Nanobody variants against a DUF4258 domain-containing protein

The target was a DUF4258 domain-containing protein from Halobacteroidaceae, with this sequence: MLLSEFMLNGKCFRVEGTTHALERMKEREVDEELVAAIVLSLDHKLLEYNNTGEEVAIIDQEHNLAIIIEVREFKAVVITVINKANIHIKDGTKLEEIA

The starting nanobody, numbered sequentially along its chain, was: QVQLVESGGGLVQPGGSLRLSCVASGFDDSDYYYYSMGWFRQAPGKEREGLSRIYNRSPSGTSYSDSVKGRFTISRDNAKNTVYLQMNSLKPEDTAVYYCARSAYRRGSKKPIDYWGQGTQVTVSS

Co-folded model of the target and the binder:
């Protein structure tokens, strides 16, 4: 499901959520626009993850959230939303901490 | 006292252009880690429609509804606390009251606080 669509370096880029991620947002009363804003805050870094096959864990200490994404074909797909920032990061997952 | 004030509305012929401005005042940005500014419109008898949004934490990120994509451009001037909507190739169907809105998340909160301007009328007619 599309959460946001925007232009980044002349490319149409999308933030999408899986069914699982959307269920987690509803269960945990996490606003979809907040999730989109967190993902968008990576800005040009999203292009660096495009088509790498890597999962990215975005850690937002201010809102005690962790957002797991994969970026492919100019889409950041939100795989899940975890309502705590202190999570175990498995090997191979890239870490992005939001200041 | 927080406030959003729209300006730049008016009467324009089809195919014409207008630029709307939204000046934000009284907001303490240190209280909000994320916020977005956006434009909405409401035509008589219709529901309010989201048009465009820009995010404080994504300098290059903007979004548009399909109804305005390619014709409208959102931009900002942070020094003036102002967000703009450049409206080109205007059609009679664009006639509406246009609203500036700010959606902000206080530090530690997962729920937004929404703020709305009072609106500015745009009329596209021959």
């Amino acid at each position: 499901m599309l959460l946001s669509e925007f232009m980044l370096n002349g490319k149409c880029f999308r933030v999408e959520g899986t069914t699982h991620a959307l269920e987690r947002m509803k269960e945990r009363e996490v606003d979809e626009e907040l999730v989109a804003a967190i993902v968008l805050s990576l800005d040009h870094k999203l292009l660096e993850y495009n088509n790498t096959g890597e999962e990215v864990a975005i850690i937002d200490q201010e809102h005690n959230l962790a957002i797991i994404i994969e970026v492919r074909e100019f889409k950041a797909v939100v795989i899940t939303v975890i309502n705590k920032a202190n999570i175990h990061i498995k090997d191979g997952t890239k870490l992005e901490e939001i200041a | 006292q927080v406030q959003l004030v729209e300006s730049g509305g008016g009467l324009v012929q089809p195919g014409g252009s207008l630029r709307l401005s939204c000046v934000a005042s009284g907001f303490d940005d240190s209280d909000y880690y994320y916020y977005s500014m956006g434009w909405f419109r409401q035509a008589p008898g219709k529901e309010r429609e989201g048009l465009s949004r820009i995010y404080n934490r994504s300098p290059s990120g903007t979004s548009y509804s399909d109804s305005v994509k390619g014709r409208f451009t959102i931009s900002r001037d942070n020094a003036k606390n102002t967000v703009y909507l450049q409206m080109n190739s205007l059609k009679p169907e664009d006639t509406a009251v246009y609203y500036c809105a700010r959606s902000a998340y206080r530090r530690g909160s997962k729920k937004p606080i929404d703020y709305w301007g009072q609106g500015t009328q745009v009329t596209v007619s021959s």

All structures and changes in binding here were computed, not measured.

We began with S58D in the binder's CDR2, and the modelled interaction got much weaker. The serine had hydrogen-bonded to the target's D43 and to the backbone of its L40. The aspartate variant could not be placed reliably, but a negative charge beside D43 was a likely source of trouble. The starting design remained the current lead.

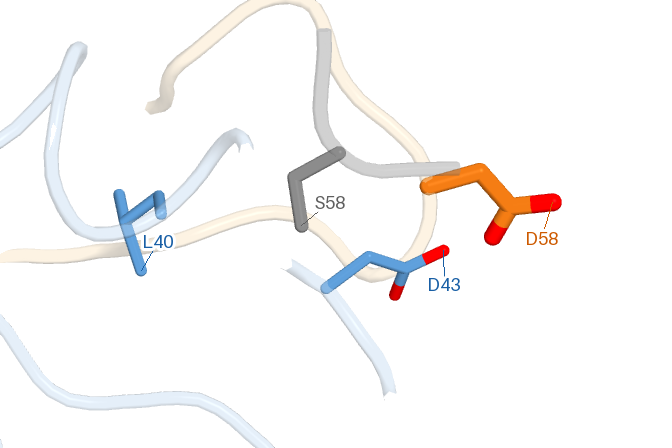
S58D beside target L40 and D43, with the old side chain in gray, the new one in orange and target residues in blue. Throughout, dashed lines are the polar contacts of just the one model drawn; the text goes by what most predictions agree on, which may be fewer bonds.

Y33S, in CDR1, was predicted to be beneficial. The tyrosine had lain against target E62, H63, I98 and A99, hydrogen-bonding to the backbone of A99. Serine touched only H63 but formed a hydrogen bond with it, while binder S58 lost its bond to the target's L40 backbone. Perhaps a small polar partner suited the histidine better than a bulky ring. We kept the mutation.

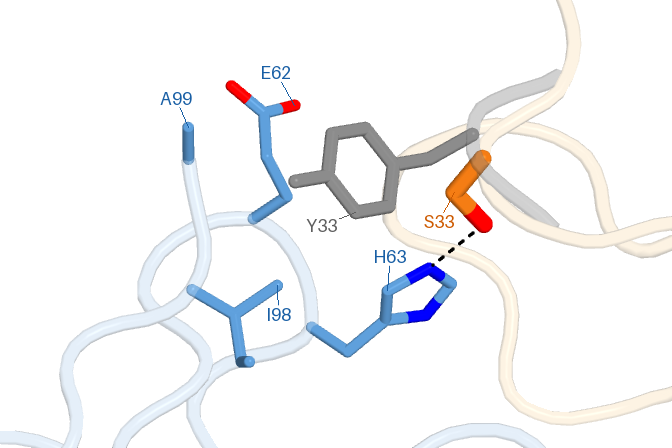
Y33S with target E62, H63, I98 and A99.

Next came G108V in CDR3, which underperformed the current lead in silico. Glycine had only grazed target E62 and H63. Valine made a backbone-to-backbone hydrogen bond with E62, and binder R53 gained a salt bridge to target E33. Those gains did not explain the result, though the loop may have needed glycine's flexibility. Glycine stayed.

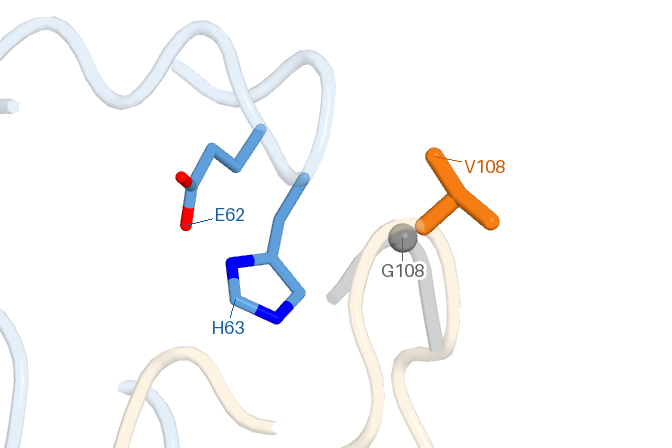
G108V near target E62 and H63.

With Y34D in CDR1, the modelled interaction got weaker. The tyrosine had covered target L34, A37, I38 and H63 and hydrogen-bonded to target D60, whereas aspartate hardly reached that surface. A new salt bridge from binder R57 to D60 apparently could not make up for uncovering a largely hydrophobic patch, and the mutation was dropped.

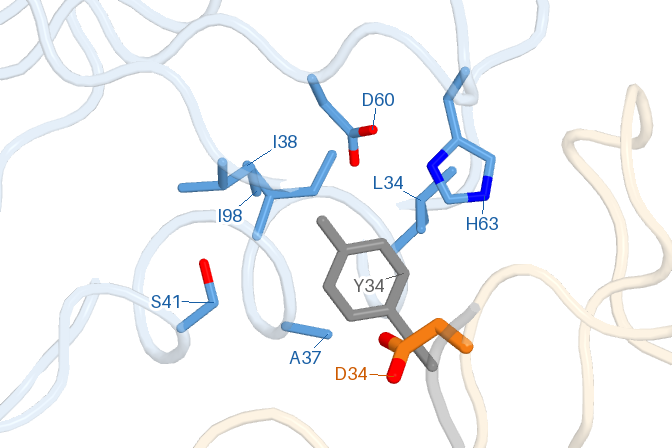
Y34D among target L34, A37, I38, D60 and H63.

G61A+K110N, spanning CDR2 and CDR3, outperformed the current lead in silico. Glycine had been in marginal contact with target M7 and D43, and alanine settled against target L40. At binder position 110, lysine had rested on target L34 and L65; asparagine kept L34 and hydrogen-bonded to target H63. The added methyl group, the new polar contact or both could have helped, and the pair went forward together.

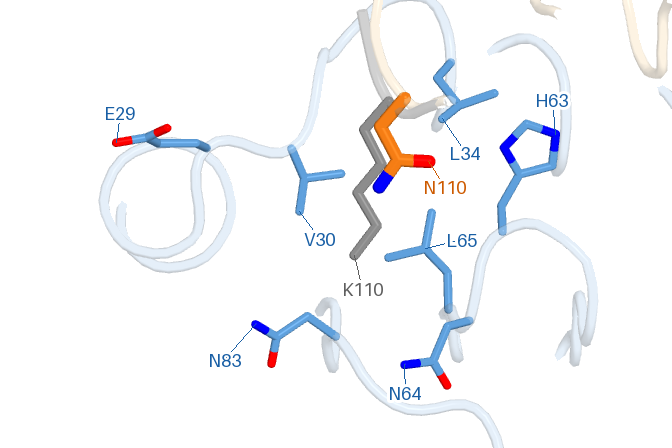
K110N with nearby target residues, including V30, L34, H63 and L65.

M37T, at the end of CDR1, made the modelled interaction stronger and was also carried forward. Neither methionine nor threonine held any lasting contact with the target, so the interface offered no explanation. An indirect effect on how the loops were supported was possible.

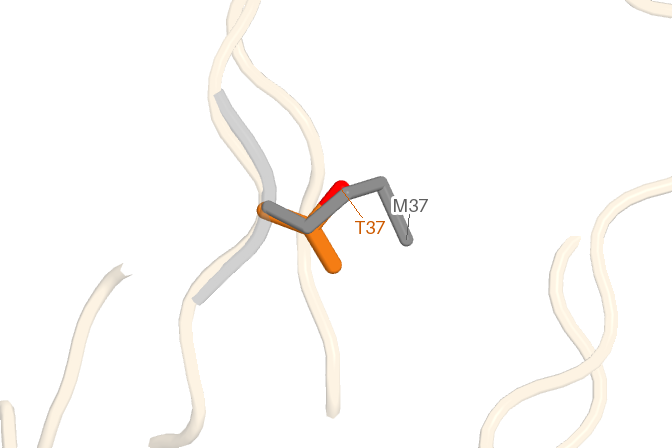
M37T in the binder, with no target residue close enough to be drawn.

In CDR3, S109N was predicted to be beneficial. The serine's backbone had hydrogen-bonded to target H63, which the asparagine only brushed. However, the neighbouring binder residue N110 gained a bond to the backbone of H63, while binder Y105 lost its packing against target D31. The loop may have found a better arrangement around the histidine. This variant became the current lead.

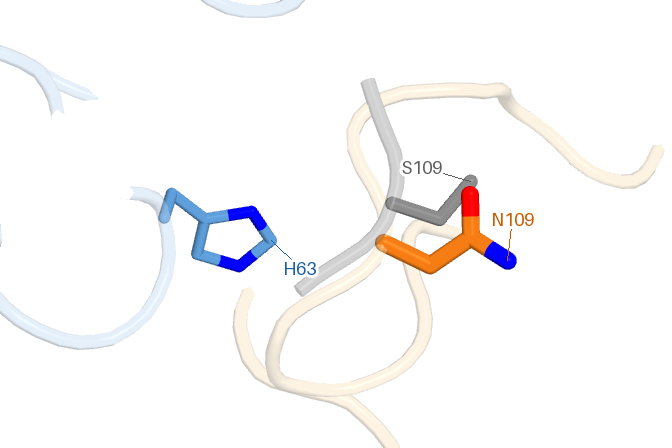
S109N next to target H63.

We then tried R53N in CDR2, and it underperformed in silico. Neither residue engaged the target steadily, but binder A61 came away from target L40. The arginine may therefore have helped to position CDR2, and it was retained.

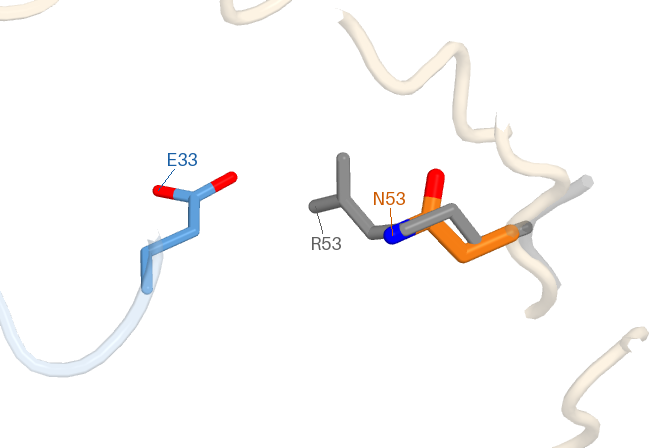
R53N with target E33.

P112M, in CDR3, was predicted to be neutral. Proline and methionine alike sat at the fringe of target D31, although binder Y105 picked up a contact with target E33. So peripheral a position seemed to offer a longer side chain little to do, and the current lead stood.

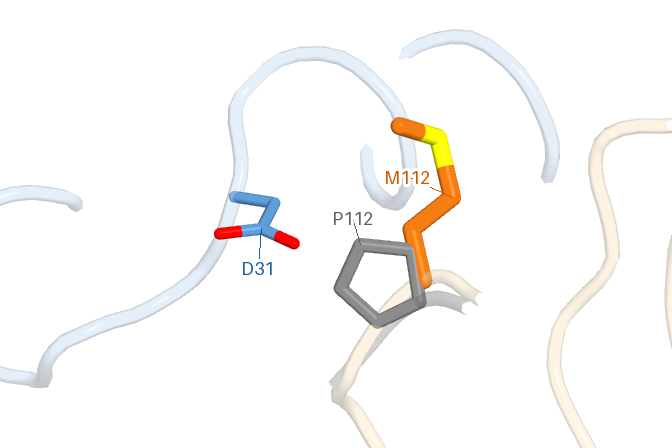
P112M near target D31.

For R107N+G108L, also in CDR3, the modelled interaction got much weaker. Arginine had lain against target E62 and formed a salt bridge with it, while the shorter, uncharged asparagine scarcely reached it. Leucine added a backbone hydrogen bond to E62, and binder N110 lost its bond to the target's H63 backbone. Losing the charge pair was a plausible cost, but this trial could not separate the mutations. Neither was kept.

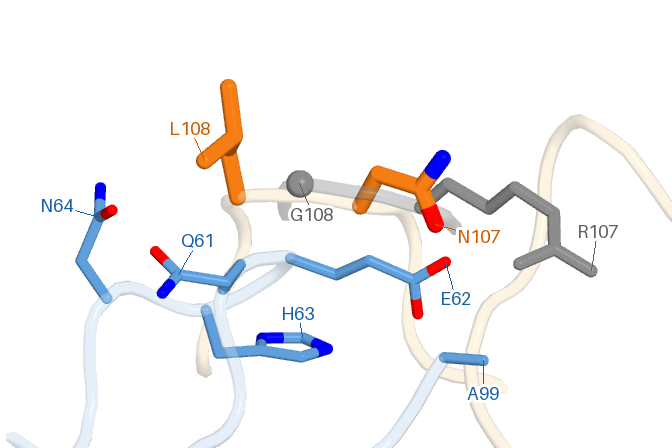
R107N+G108L with target Q61, E62, H63, N64 and A99.

Back in CDR2, S58M was predicted to be strongly deleterious. Methionine still touched target L40 and D43 and also reached target F6, but serine's hydrogen bond to D43 was gone, and binder A61 lost contact with L40. The longer side chain probably crowded the loop while leaving the carboxylate short of a partner. We kept serine.

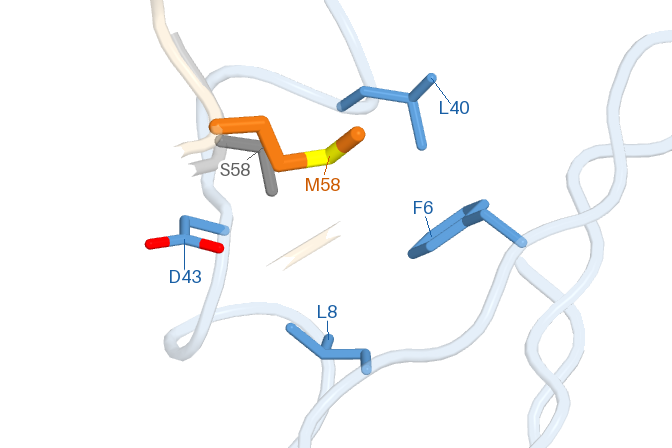
S58M among target F6, L8, L40 and D43.

Y55L+N109D, in CDR2 and CDR3, left the modelled interaction about the same. Leucine preserved the tyrosine's contact with target L40 and added target F6, though binder A61 let go of L40. Aspartate bonded through its backbone to target H63, as binder N110 lost its bond to that residue's backbone. Both mutations may have been tolerated, or their effects may have cancelled. The current lead did not change.

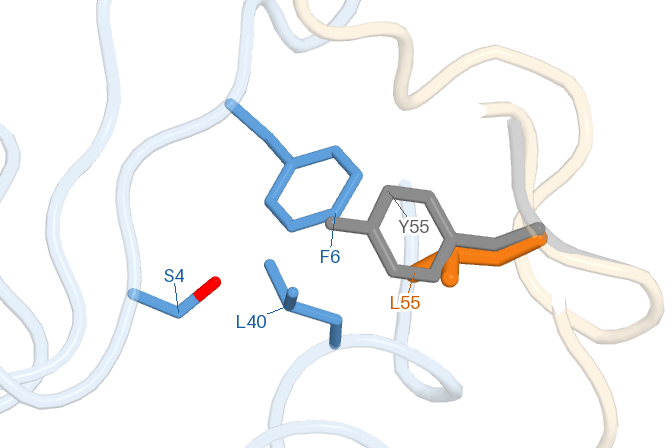
Y55L with target S4, F6 and L40.

S58N underperformed the current lead in silico. Asparagine stayed against target L40 and D43, but hydrogen-bonded to the L40 backbone instead of D43. Binder S60 also lost its bond to D43, suggesting that polarity alone was not enough and that the geometry around this aspartate mattered. The mutation was set aside.

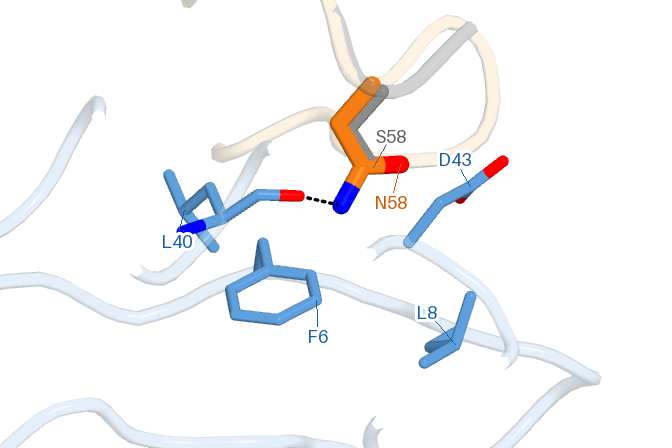
S58N beside target F6, L8, L40 and D43.

At the same position, S58R made the modelled interaction far weaker. Arginine did form a salt bridge with target D43, but binder S60 lost its hydrogen bond there, and binder S63 in the framework parted from target F6. Complementary charge apparently could not offset the extra bulk, so serine stayed.

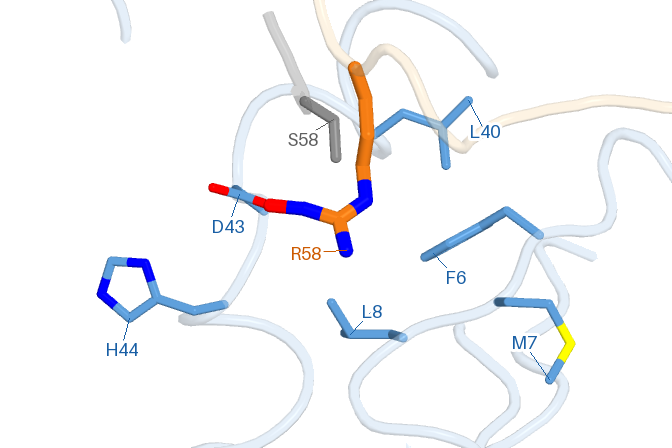
S58R with target F6, M7, L8, L40, D43 and H44.

S58G was predicted to be deleterious. Without a side chain, the residue only skimmed target L40 and D43, and neither it nor binder S60 hydrogen-bonded to D43. Being small did not seem sufficient without the hydroxyl, and the current lead was retained.

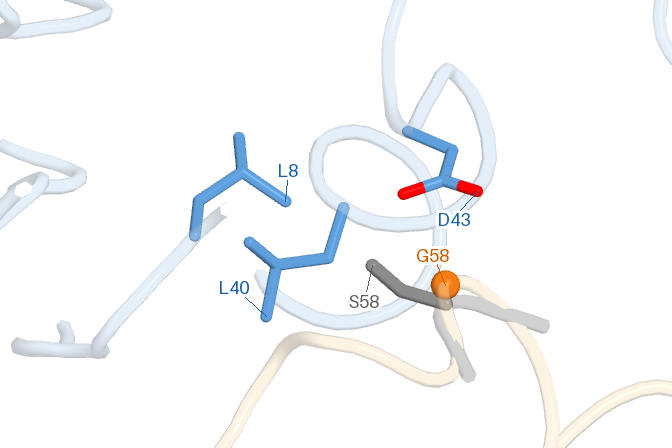
S58G near target L8, L40 and D43.

G108L on its own, in CDR3, underperformed in silico and was not kept. Leucine gained a backbone hydrogen bond with target E62 and leaned on target H63. Meanwhile CDR2 rearranged its contacts: binder R57 traded target S41 for a salt bridge with E62, binder P59 replaced S58 in packing against target D43, and binder A61 left target L40. As with valine, adding a side chain may have altered how the binder sat. The penalty was smaller than for R107N+G108L, which suggested that losing R107 had carried its own cost.

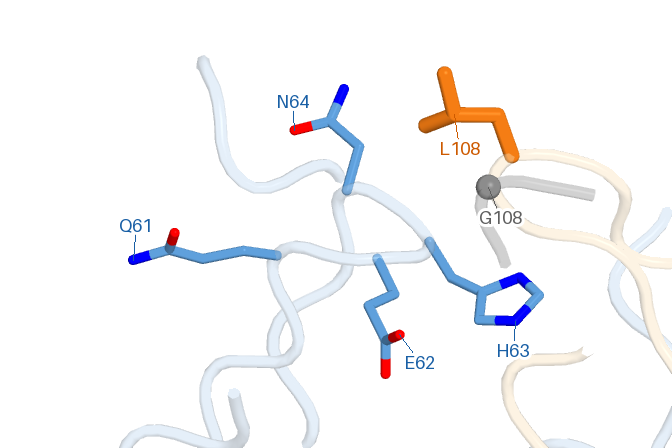
G108L with target Q61, E62, H63 and N64.

The best design overall carried Y33S+M37T+G61A+S109N+K110N. It far outperformed the starting nanobody in silico, and its interface was predicted with confidence. Its sequence was: QVQLVESGGGLVQPGGSLRLSCVASGFDDSDYSYYSTGWFRQAPGKEREGLSRIYNRSPSATSYSDSVKGRFTISRDNAKNTVYLQMNSLKPEDTAVYYCARSAYRRGNNKPIDYWGQGTQVTVSS

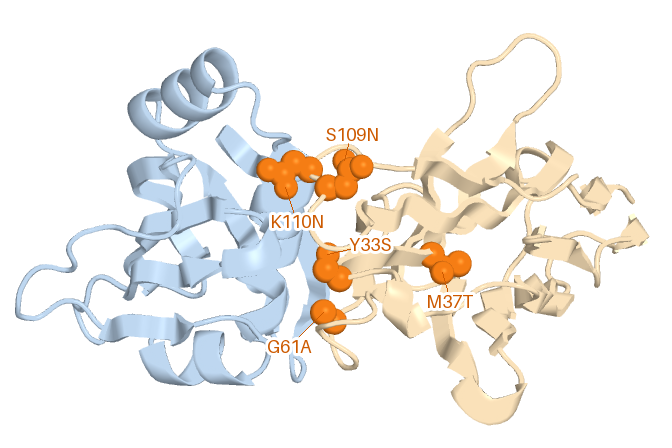
The final complex, with the target in pale blue, the binder in pale orange and side chains that differ from the start as orange spheres.

So what did this target want from a binder? In CDR1, the predictions favored an aromatic Y34 covering the target's helical L34, A37 and I38 while hydrogen-bonding to its D60. Next to it they favored a small polar S33 facing target H63.

In CDR2, they favored compact hydroxyl side chains, S58 and S60, around target D43, and serine outperformed every replacement tried at 58. Binder Y55, A61 and S63 covered the hydrophobic surface of target F6 and L40, while binder T62 paired backbones with target M7. In CDR3, the favored arrangement had Y105 against target D31 and L34, a positive R107 paired with target E62, and N110 hydrogen-bonding to target H63, although A61 and N110 were only tested together. Binder T37, R53 and N109 were also preferred despite little direct contact.

The predictions argued against acidic side chains at binder positions 34 and 58, against bulk or loss of the hydroxyl at 58, and against valine or leucine in place of G108. Several variants gained a hydrogen bond or salt bridge and still underperformed in silico, so each new contact had to be weighed against what happened across the rest of the interface.